Nanobody design against a Leucobacter MarR-type protein

An arginine, paired with a second on the same helix, is the most distinctive residue of this site on an HTH MarR-type domain-containing protein from Leucobacter. All structures and binding outcomes here are computed, and none has been tested experimentally.

Target: MSTSIALSVIASQAQQPVDAVLRRHGLNLRKYGALRHISASPGVSFSELARRFDITVQSMHTLVAALITADLLESAIPNPGEAAELSITEAGRSLLAQLATDIAAIDAELFGEAASPEWRALGEAVTRVTMAELYSSRD

Starting nanobody: QVQLVESGGGLVQAGGSLRLSCAASGINVRGATMAWYRQDPGKQRALVARITTGGRTKYDDSVKGRFTISRDNAKNTVHLQMNSLKPEDTAVYYCNADIPLDFADYWGQGTQVTVSS

Predicted structure:
Amino acid sequence: MSTSIALSVIASQAQQPVDAVLRRHGLNLRKYGALRHISASPGVSFSELARRFDITVQSMHTLVAALITADLLESAIPNPGEAAELSITEAGRSLLAQLATDIAAIDAELFGEAASPEWRALGEAVTRVTMAELYSSRD
Amino acid sequence: QVQLVESGGGLVQAGGSLRLSCAASGINVRGATMAWYRQDPGKQRALVARITTGGRTKYDDSVKGRFTISRDNAKNTVHLQMNSLKPEDTAVYYCNADIPLDFADYWGQGTQVTVSS
């Protein structure tokens, strides 16, 4: 058994309830990520988002148009002749707050104190590896 | 708290070289997509060079063959080696880190590069 392949399978299983919560609100991971990025960086351009998501500008435009139609984002031109800037709406902020609560509940169910010992240990290991790889700096 | 601090900018004659450094704290550069952007007065920041977590690089066409982005995981730094500098390379250069789990990016305060003819 390959640990790397097994990890991929388990990660997909853990992601399923997150995908389901996102789908209930008309989202997928990419739309959710765009919403989060725009919330953190008001005024970000289409070109910058497309580069960050490694997709074409046209694909990003289509994705953002869907979010604007859903009243989760808005687009404005700050000065005549300038490119449109994106910002999150109050409805978008409220949705992100609700999703944060929903995802925390999913994590508590999968990895919390009521989970199996194996799943709790997995959650602790994921946290340790993540902190070591992304956020720890060695003295 | 994530912090990016650029250094190595300054005044240099055309044809010269500079090496920009970005020291990161609060994150590991190994786990981020790191980039250098430039900003001209009155314009939005533009990508100059990017390096992914896997080491894949991308450059703006105007700097290909002259600039090299690199990452030093042990020192937690990212560098931009700028060779064959031209007056049009004059700008403020910013270090950028994109952390997937944060769904956001981080910016340094910038370092001025001035290339005189």

Numbering runs sequentially along each chain, not by an antibody scheme. At the start, the binder's CDR2 and CDR3 meet the target's arginines, Arg51 and Arg52, while CDR1 and CDR3 share the target stretch from Ala132 to Ser136. Every replacement is in the binder and is made on the incumbent, the best design so far.

Mutant 1. N96Q/D98V changes two CDR3 residues that graze target Arg52, with Asp98 also near target His37. The pair seems to hurt predicted binding. Both new side chains remain marginal, and binder Asp102 loses its hold on target Tyr135. Removing an acid near an arginine may contribute, but the two effects cannot be separated.

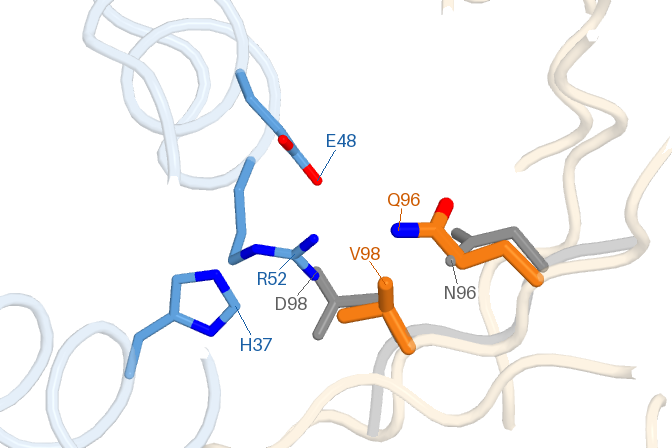
N96Q/D98V beside target His37, Glu48 and Arg52, with old side chains gray, new ones orange and target residues blue. Each close-up shows one of several predicted models, with close polar atoms joined by dashes; the discussion ignores those that don't recur across predictions.

Mutant 2. N28I/R50E replaces CDR1 Asn28, which hydrogen-bonds to the target backbone at Ala132, Glu133 and Ser136, and CDR2 Arg50, which bonds to the backbone of target Arg51. This mutant is predicted to be a stronger binder and becomes the incumbent. Ile28 gives up those side-chain bonds but packs along target Glu133 to Tyr135, keeping a backbone bond to Leu134. Glu50 forms a salt bridge with target Arg51, and binder Asp98 gains one with Arg52. Turning a like charge into an opposite one is a plausible benefit, though neither replacement is tested alone.

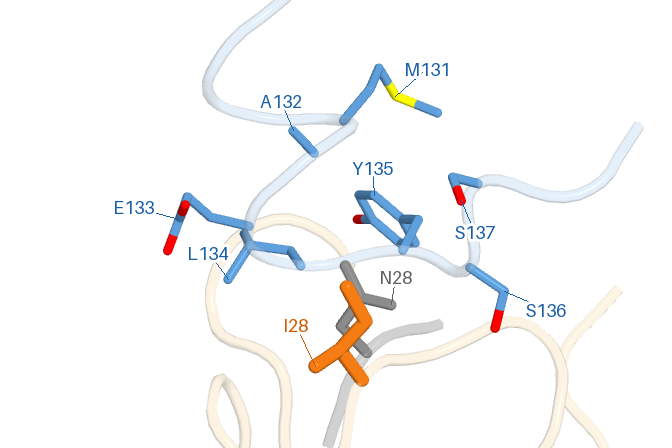
N28I along the target stretch from Met131 to Ser137.

Mutant 3. G26M/A104E alters CDR1 Gly26, whose backbone bonds to target Ser136, and CDR3 Ala104, which brushes target His37, Ala40, Ser41 and Arg52. The modelled hold on the target becomes far looser, and both are dropped. No reliable pose emerges. Methionine may restrict a turn that needs glycine, or glutamate may fit poorly near target Ala40.

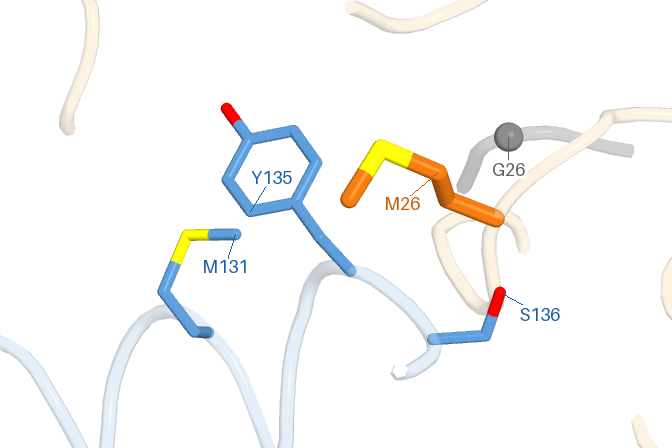
G26M near target Met131, Tyr135 and Ser136.

Mutant 4. D98G/D102G removes two CDR3 acids: Asp98, salt-bridged to target Arg52, and Asp102, which packs against and hydrogen-bonds to target Tyr135. The predicted verdict on binding is much worse. The glycines make only glancing contacts, and binder Leu101 comes off target Leu134. Lost polar anchors and a floppier loop could both be responsible.

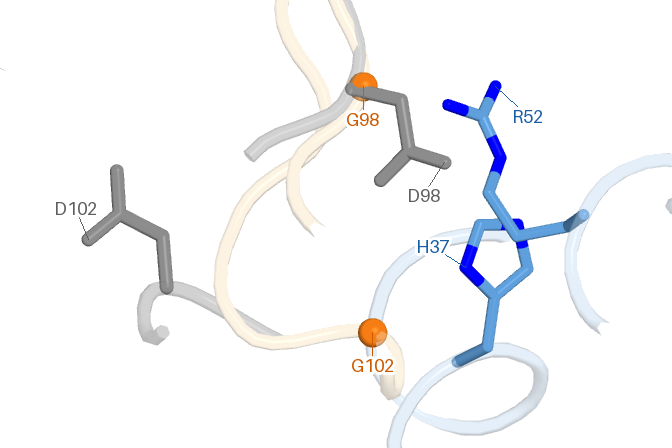
D98G/D102G near target His37 and Arg52, with the old binder laid onto the new pose.

Mutant 5. D105Y replaces a CDR3 aspartate that rests on target His37 and forms a salt bridge with Arg52. Computed affinity moves upward, and Tyr105 is carried forward. It packs against target His37, Glu48, Arg51 and Arg52, hydrogen-bonding to Arg51 and to the backbone of Glu48 and Arg52. A broad ring with a polar tip apparently offers more here than the charge does, perhaps because binder Asp98 already pairs with Arg52.

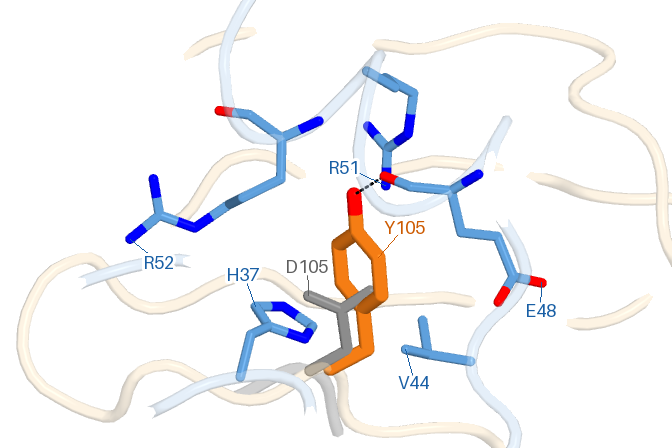
D105Y among target His37, Val44, Glu48, Arg51 and Arg52.

Mutant 6. P100I replaces the CDR3 proline whose backbone bonds to target Arg52. The change seems to hurt predicted binding badly. Ile100 finds no stable contact, and despite some new contacts elsewhere, the links from binder Arg45 to target Glu48 and from binder Asn96 to target Arg51 disappear. Proline probably holds the loop in a shape that serves its neighbours too.

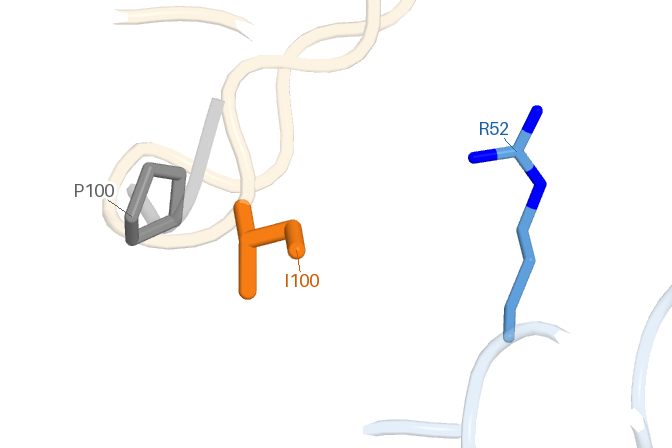
P100I beside target Arg52.

Mutant 7. G26V/Y105V changes Gly26, now only skimming target Tyr135 and Ser136, and Tyr105, with its network around the target arginines. The mutant is predicted to bind far more weakly than the incumbent. It has no dependable pose. Valine lacks tyrosine's reach and hydroxyl, but branching at binder position 26 could also be costly.

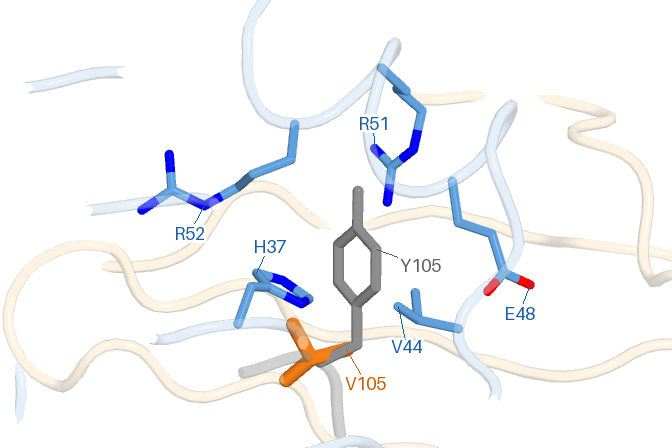
Y105V near target His37, Glu48, Arg51 and Arg52, with the mutant laid onto the earlier design's pose.

Mutant 8. I99T replaces a CDR3 isoleucine packed against target Tyr135. The binder is expected to hold on much more loosely, and the model cannot place it with confidence. Threonine keeps the branching but is shorter and polar, which suggests that the target ring needs a substantial hydrophobic partner.

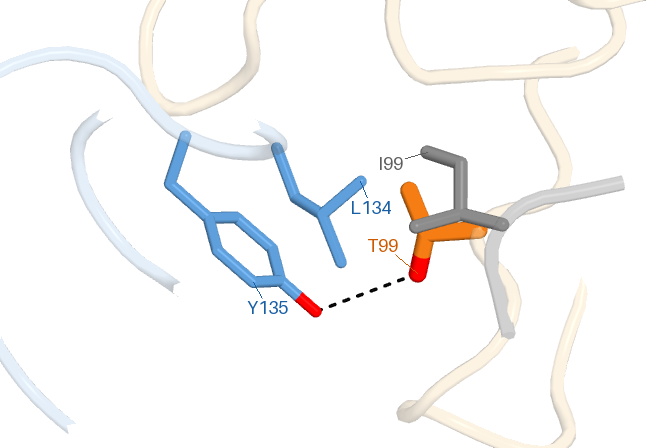
I99T beside target Leu134 and Tyr135.

Mutant 9. G26A/I27L makes two conservative CDR1 changes at residues that lightly touch target Tyr135 and Ser136, with Ile27 also near Leu134. Predicted binding worsens sharply, leaving no trustworthy pose. Such light contacts do not explain the loss; the loop's own shape may depend on either residue.

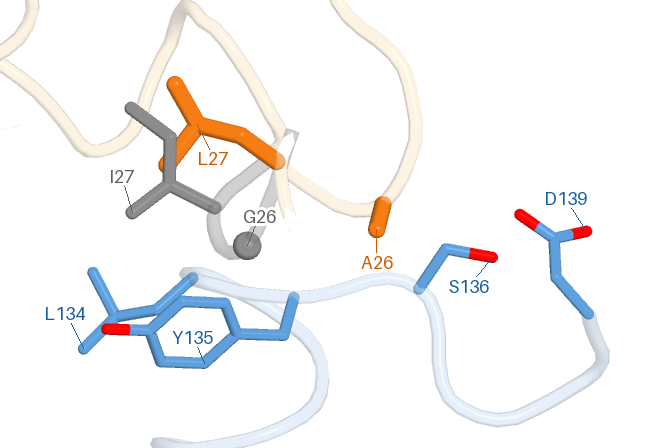
G26A/I27L near target Leu134, Tyr135, Ser136 and Asp139.

Mutant 10. A35F enlarges a residue at the end of CDR1 that just reaches target Arg51. Computed affinity falls steeply. Phe35 packs on target Arg52, but binder Tyr37 trades its contacts with target Arg51 for a bond to Glu48, and binder Arg45 loses its salt bridge to Glu48. The ring likely crowds a face that already fits.

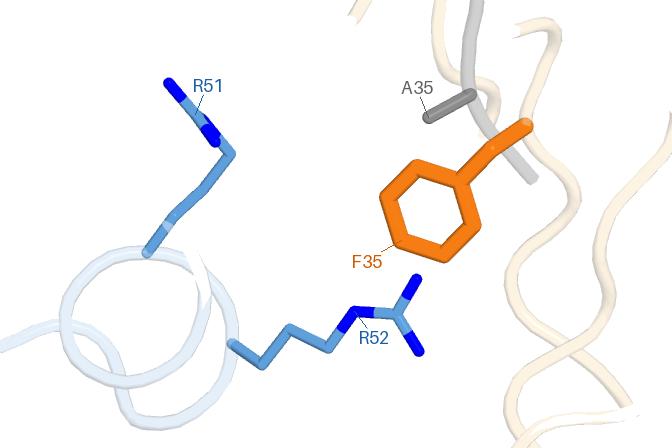
A35F beside target Arg51 and Arg52.

Mutant 11. G31L/P100Q replaces CDR1 Gly31, at the fringe of target Glu133 and Leu134, and Pro100, with its backbone bond to target Arg52. Together they seem very damaging to predicted binding, and no convincing pose remains. Both remove residues with unusual backbone preferences, so either loop could be distorted.

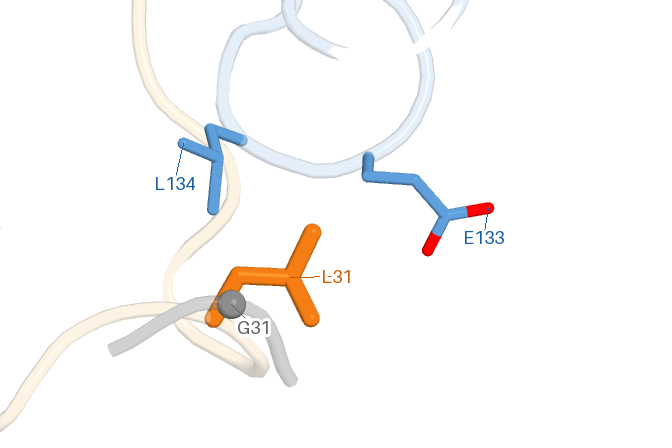
G31L near target Glu133 and Leu134.

Mutant 12. G31T changes that glycine alone, again beside target Glu133 and Leu134. This is a far weaker binder in the prediction, with no settled placement. Gly31 therefore matters despite its slight contact, perhaps because there is no room for a side chain or because the turn needs glycine's backbone angles.

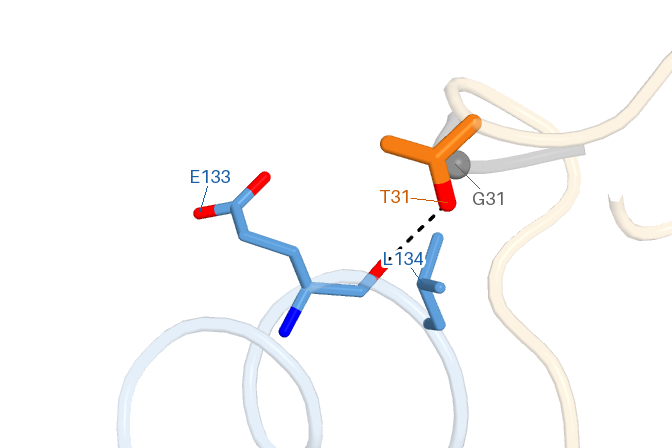
G31T near target Glu133 and Leu134.

Mutant 13. I27E puts a charge in place of the CDR1 isoleucine that brushes target Leu134 to Ser136. The modelled grip is much looser, and the pose is uncertain. Ile27 may support its own loop as well as face this partly hydrophobic patch, and a carboxylate would suit neither role.

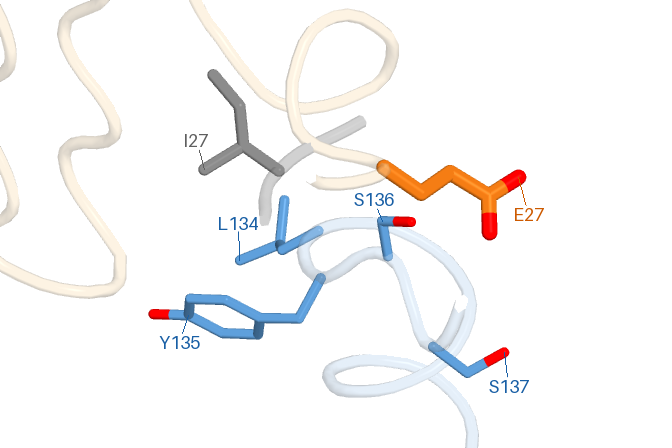
I27E near target Leu134 to Ser137, with the mutant laid onto the earlier design's pose.

Mutant 14. I28T/A104V changes Ile28, packed along target Glu133 to Ser136, and Ala104, in faint contact with target His37, Ala40 and Ser41. Predicted binding improves, making this the incumbent. Thr28 retains the backbone bond to target Leu134 and most of the packing, and adds a hydrogen bond to the Glu133 backbone. Val104 packs on target Ala40, while binder Ile27 settles against target Tyr135 and binder Phe103 against target Tyr32. Both the hydroxyl and the added bulk look useful, but their shares are unknown.

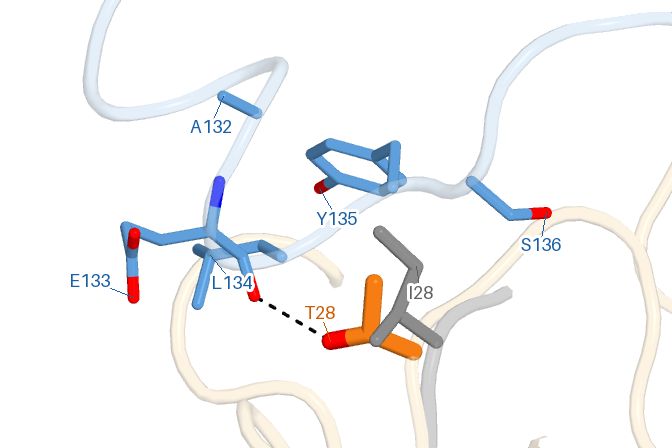
I28T along target Ala132 to Ser136.

Mutant 15. Y105S shrinks the tyrosine that spans target His37, Glu48, Arg51 and Arg52. Expected affinity moves downward, so tyrosine stays. Ser105 only grazes target His37 and Ser41, and CDR3 rearranges its bonds to the arginines without making up the loss. A hydroxyl seems insufficient without the ring to supply reach and packing.

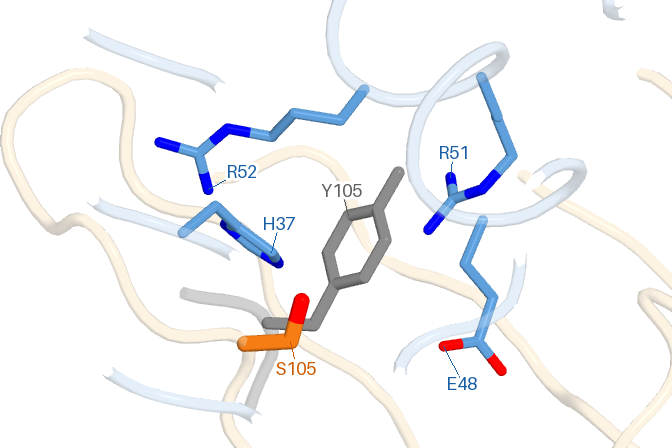
Y105S among target His37, Glu48, Arg51 and Arg52.

Mutant 16. P100T replaces the proline whose backbone meets target Arg52, this time with a small polar residue. It seems to hurt predicted binding severely, and no credible pose is found. Since hydrophobic and polar substitutes both fare poorly, proline's constraint on the backbone is the likeliest requirement.

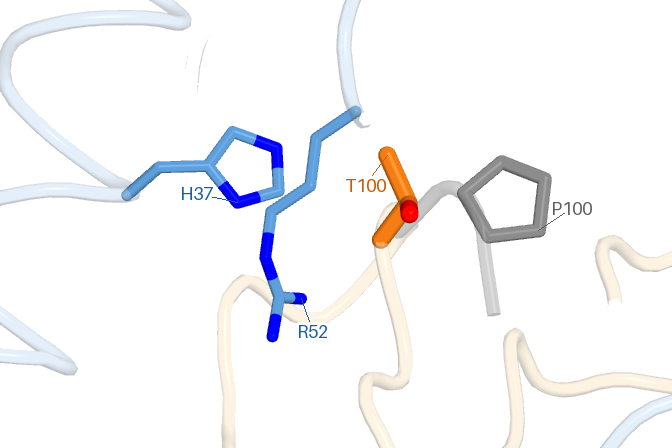
P100T near target His37 and Arg52.

Mutant 17. A35G removes the methyl group that lightly touches target Arg51. The mutant is predicted to be a weaker binder than the incumbent. Gly35 stays near that arginine, but binder Tyr105 no longer packs against it. With phenylalanine also unfavorable, alanine appears to support this face without crowding it.

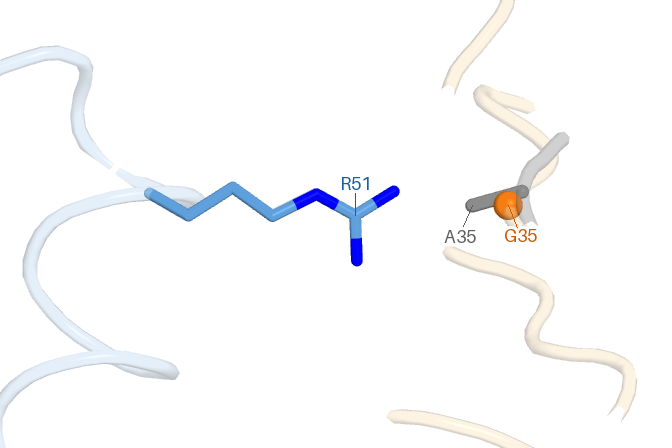
A35G beside target Arg51.

The best design overall is mutant 14, which carries N28T/R50E/A104V/D105Y relative to the start. It is predicted to bind far better than the starting nanobody, with a confidently modelled interface.

Final nanobody: QVQLVESGGGLVQAGGSLRLSCAASGITVRGATMAWYRQDPGKQRALVAEITTGGRTKYDDSVKGRFTISRDNAKNTVHLQMNSLKPEDTAVYYCNADIPLDFVYYWGQGTQVTVSS

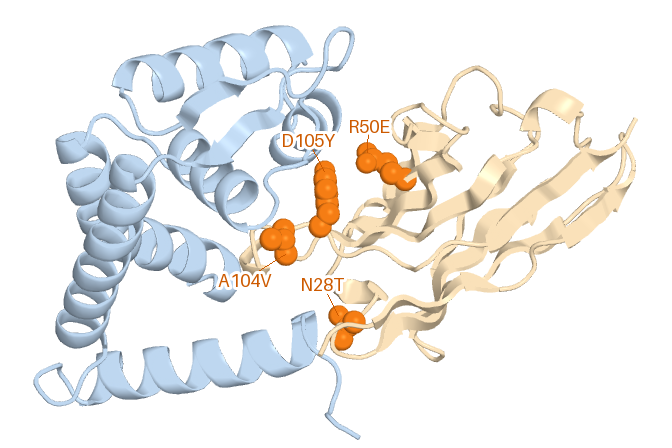
The final complex, with the target pale blue, the binder pale orange and side chains that differ from the start as orange spheres.

The predictions favor a binder that holds two patches of this target. At Arg51 and Arg52, they favor acids at binder positions 50 and 98 and a tyrosine at 105 that packs and hydrogen-bonds across both arginines and Glu48. Binder framework residues Tyr37, Arg45, Leu47 and Trp107 complete this face, though none is varied. Nearby, binder Phe103 covers target Tyr32, Gly33 and Arg36, and Val104 meets target Ala40.

At target Glu133 to Ser136, they favor hydrophobic packing from binder Ile27, Ile99 and Leu101, edged by polar contacts from Thr28, Arg30 and Asp102. The evidence is most direct for positions tested singly: Ile27, Gly31, Ala35, Ile99, Pro100 and Tyr105 in the binder.

The predictions argue against polar replacements at binder positions 27 and 99, a small residue at 105, and either adding bulk or removing the methyl at 35. They also favor keeping binder Gly31 and Pro100, which probably shape the loops, and likely Gly26, although it is only ever changed alongside another residue.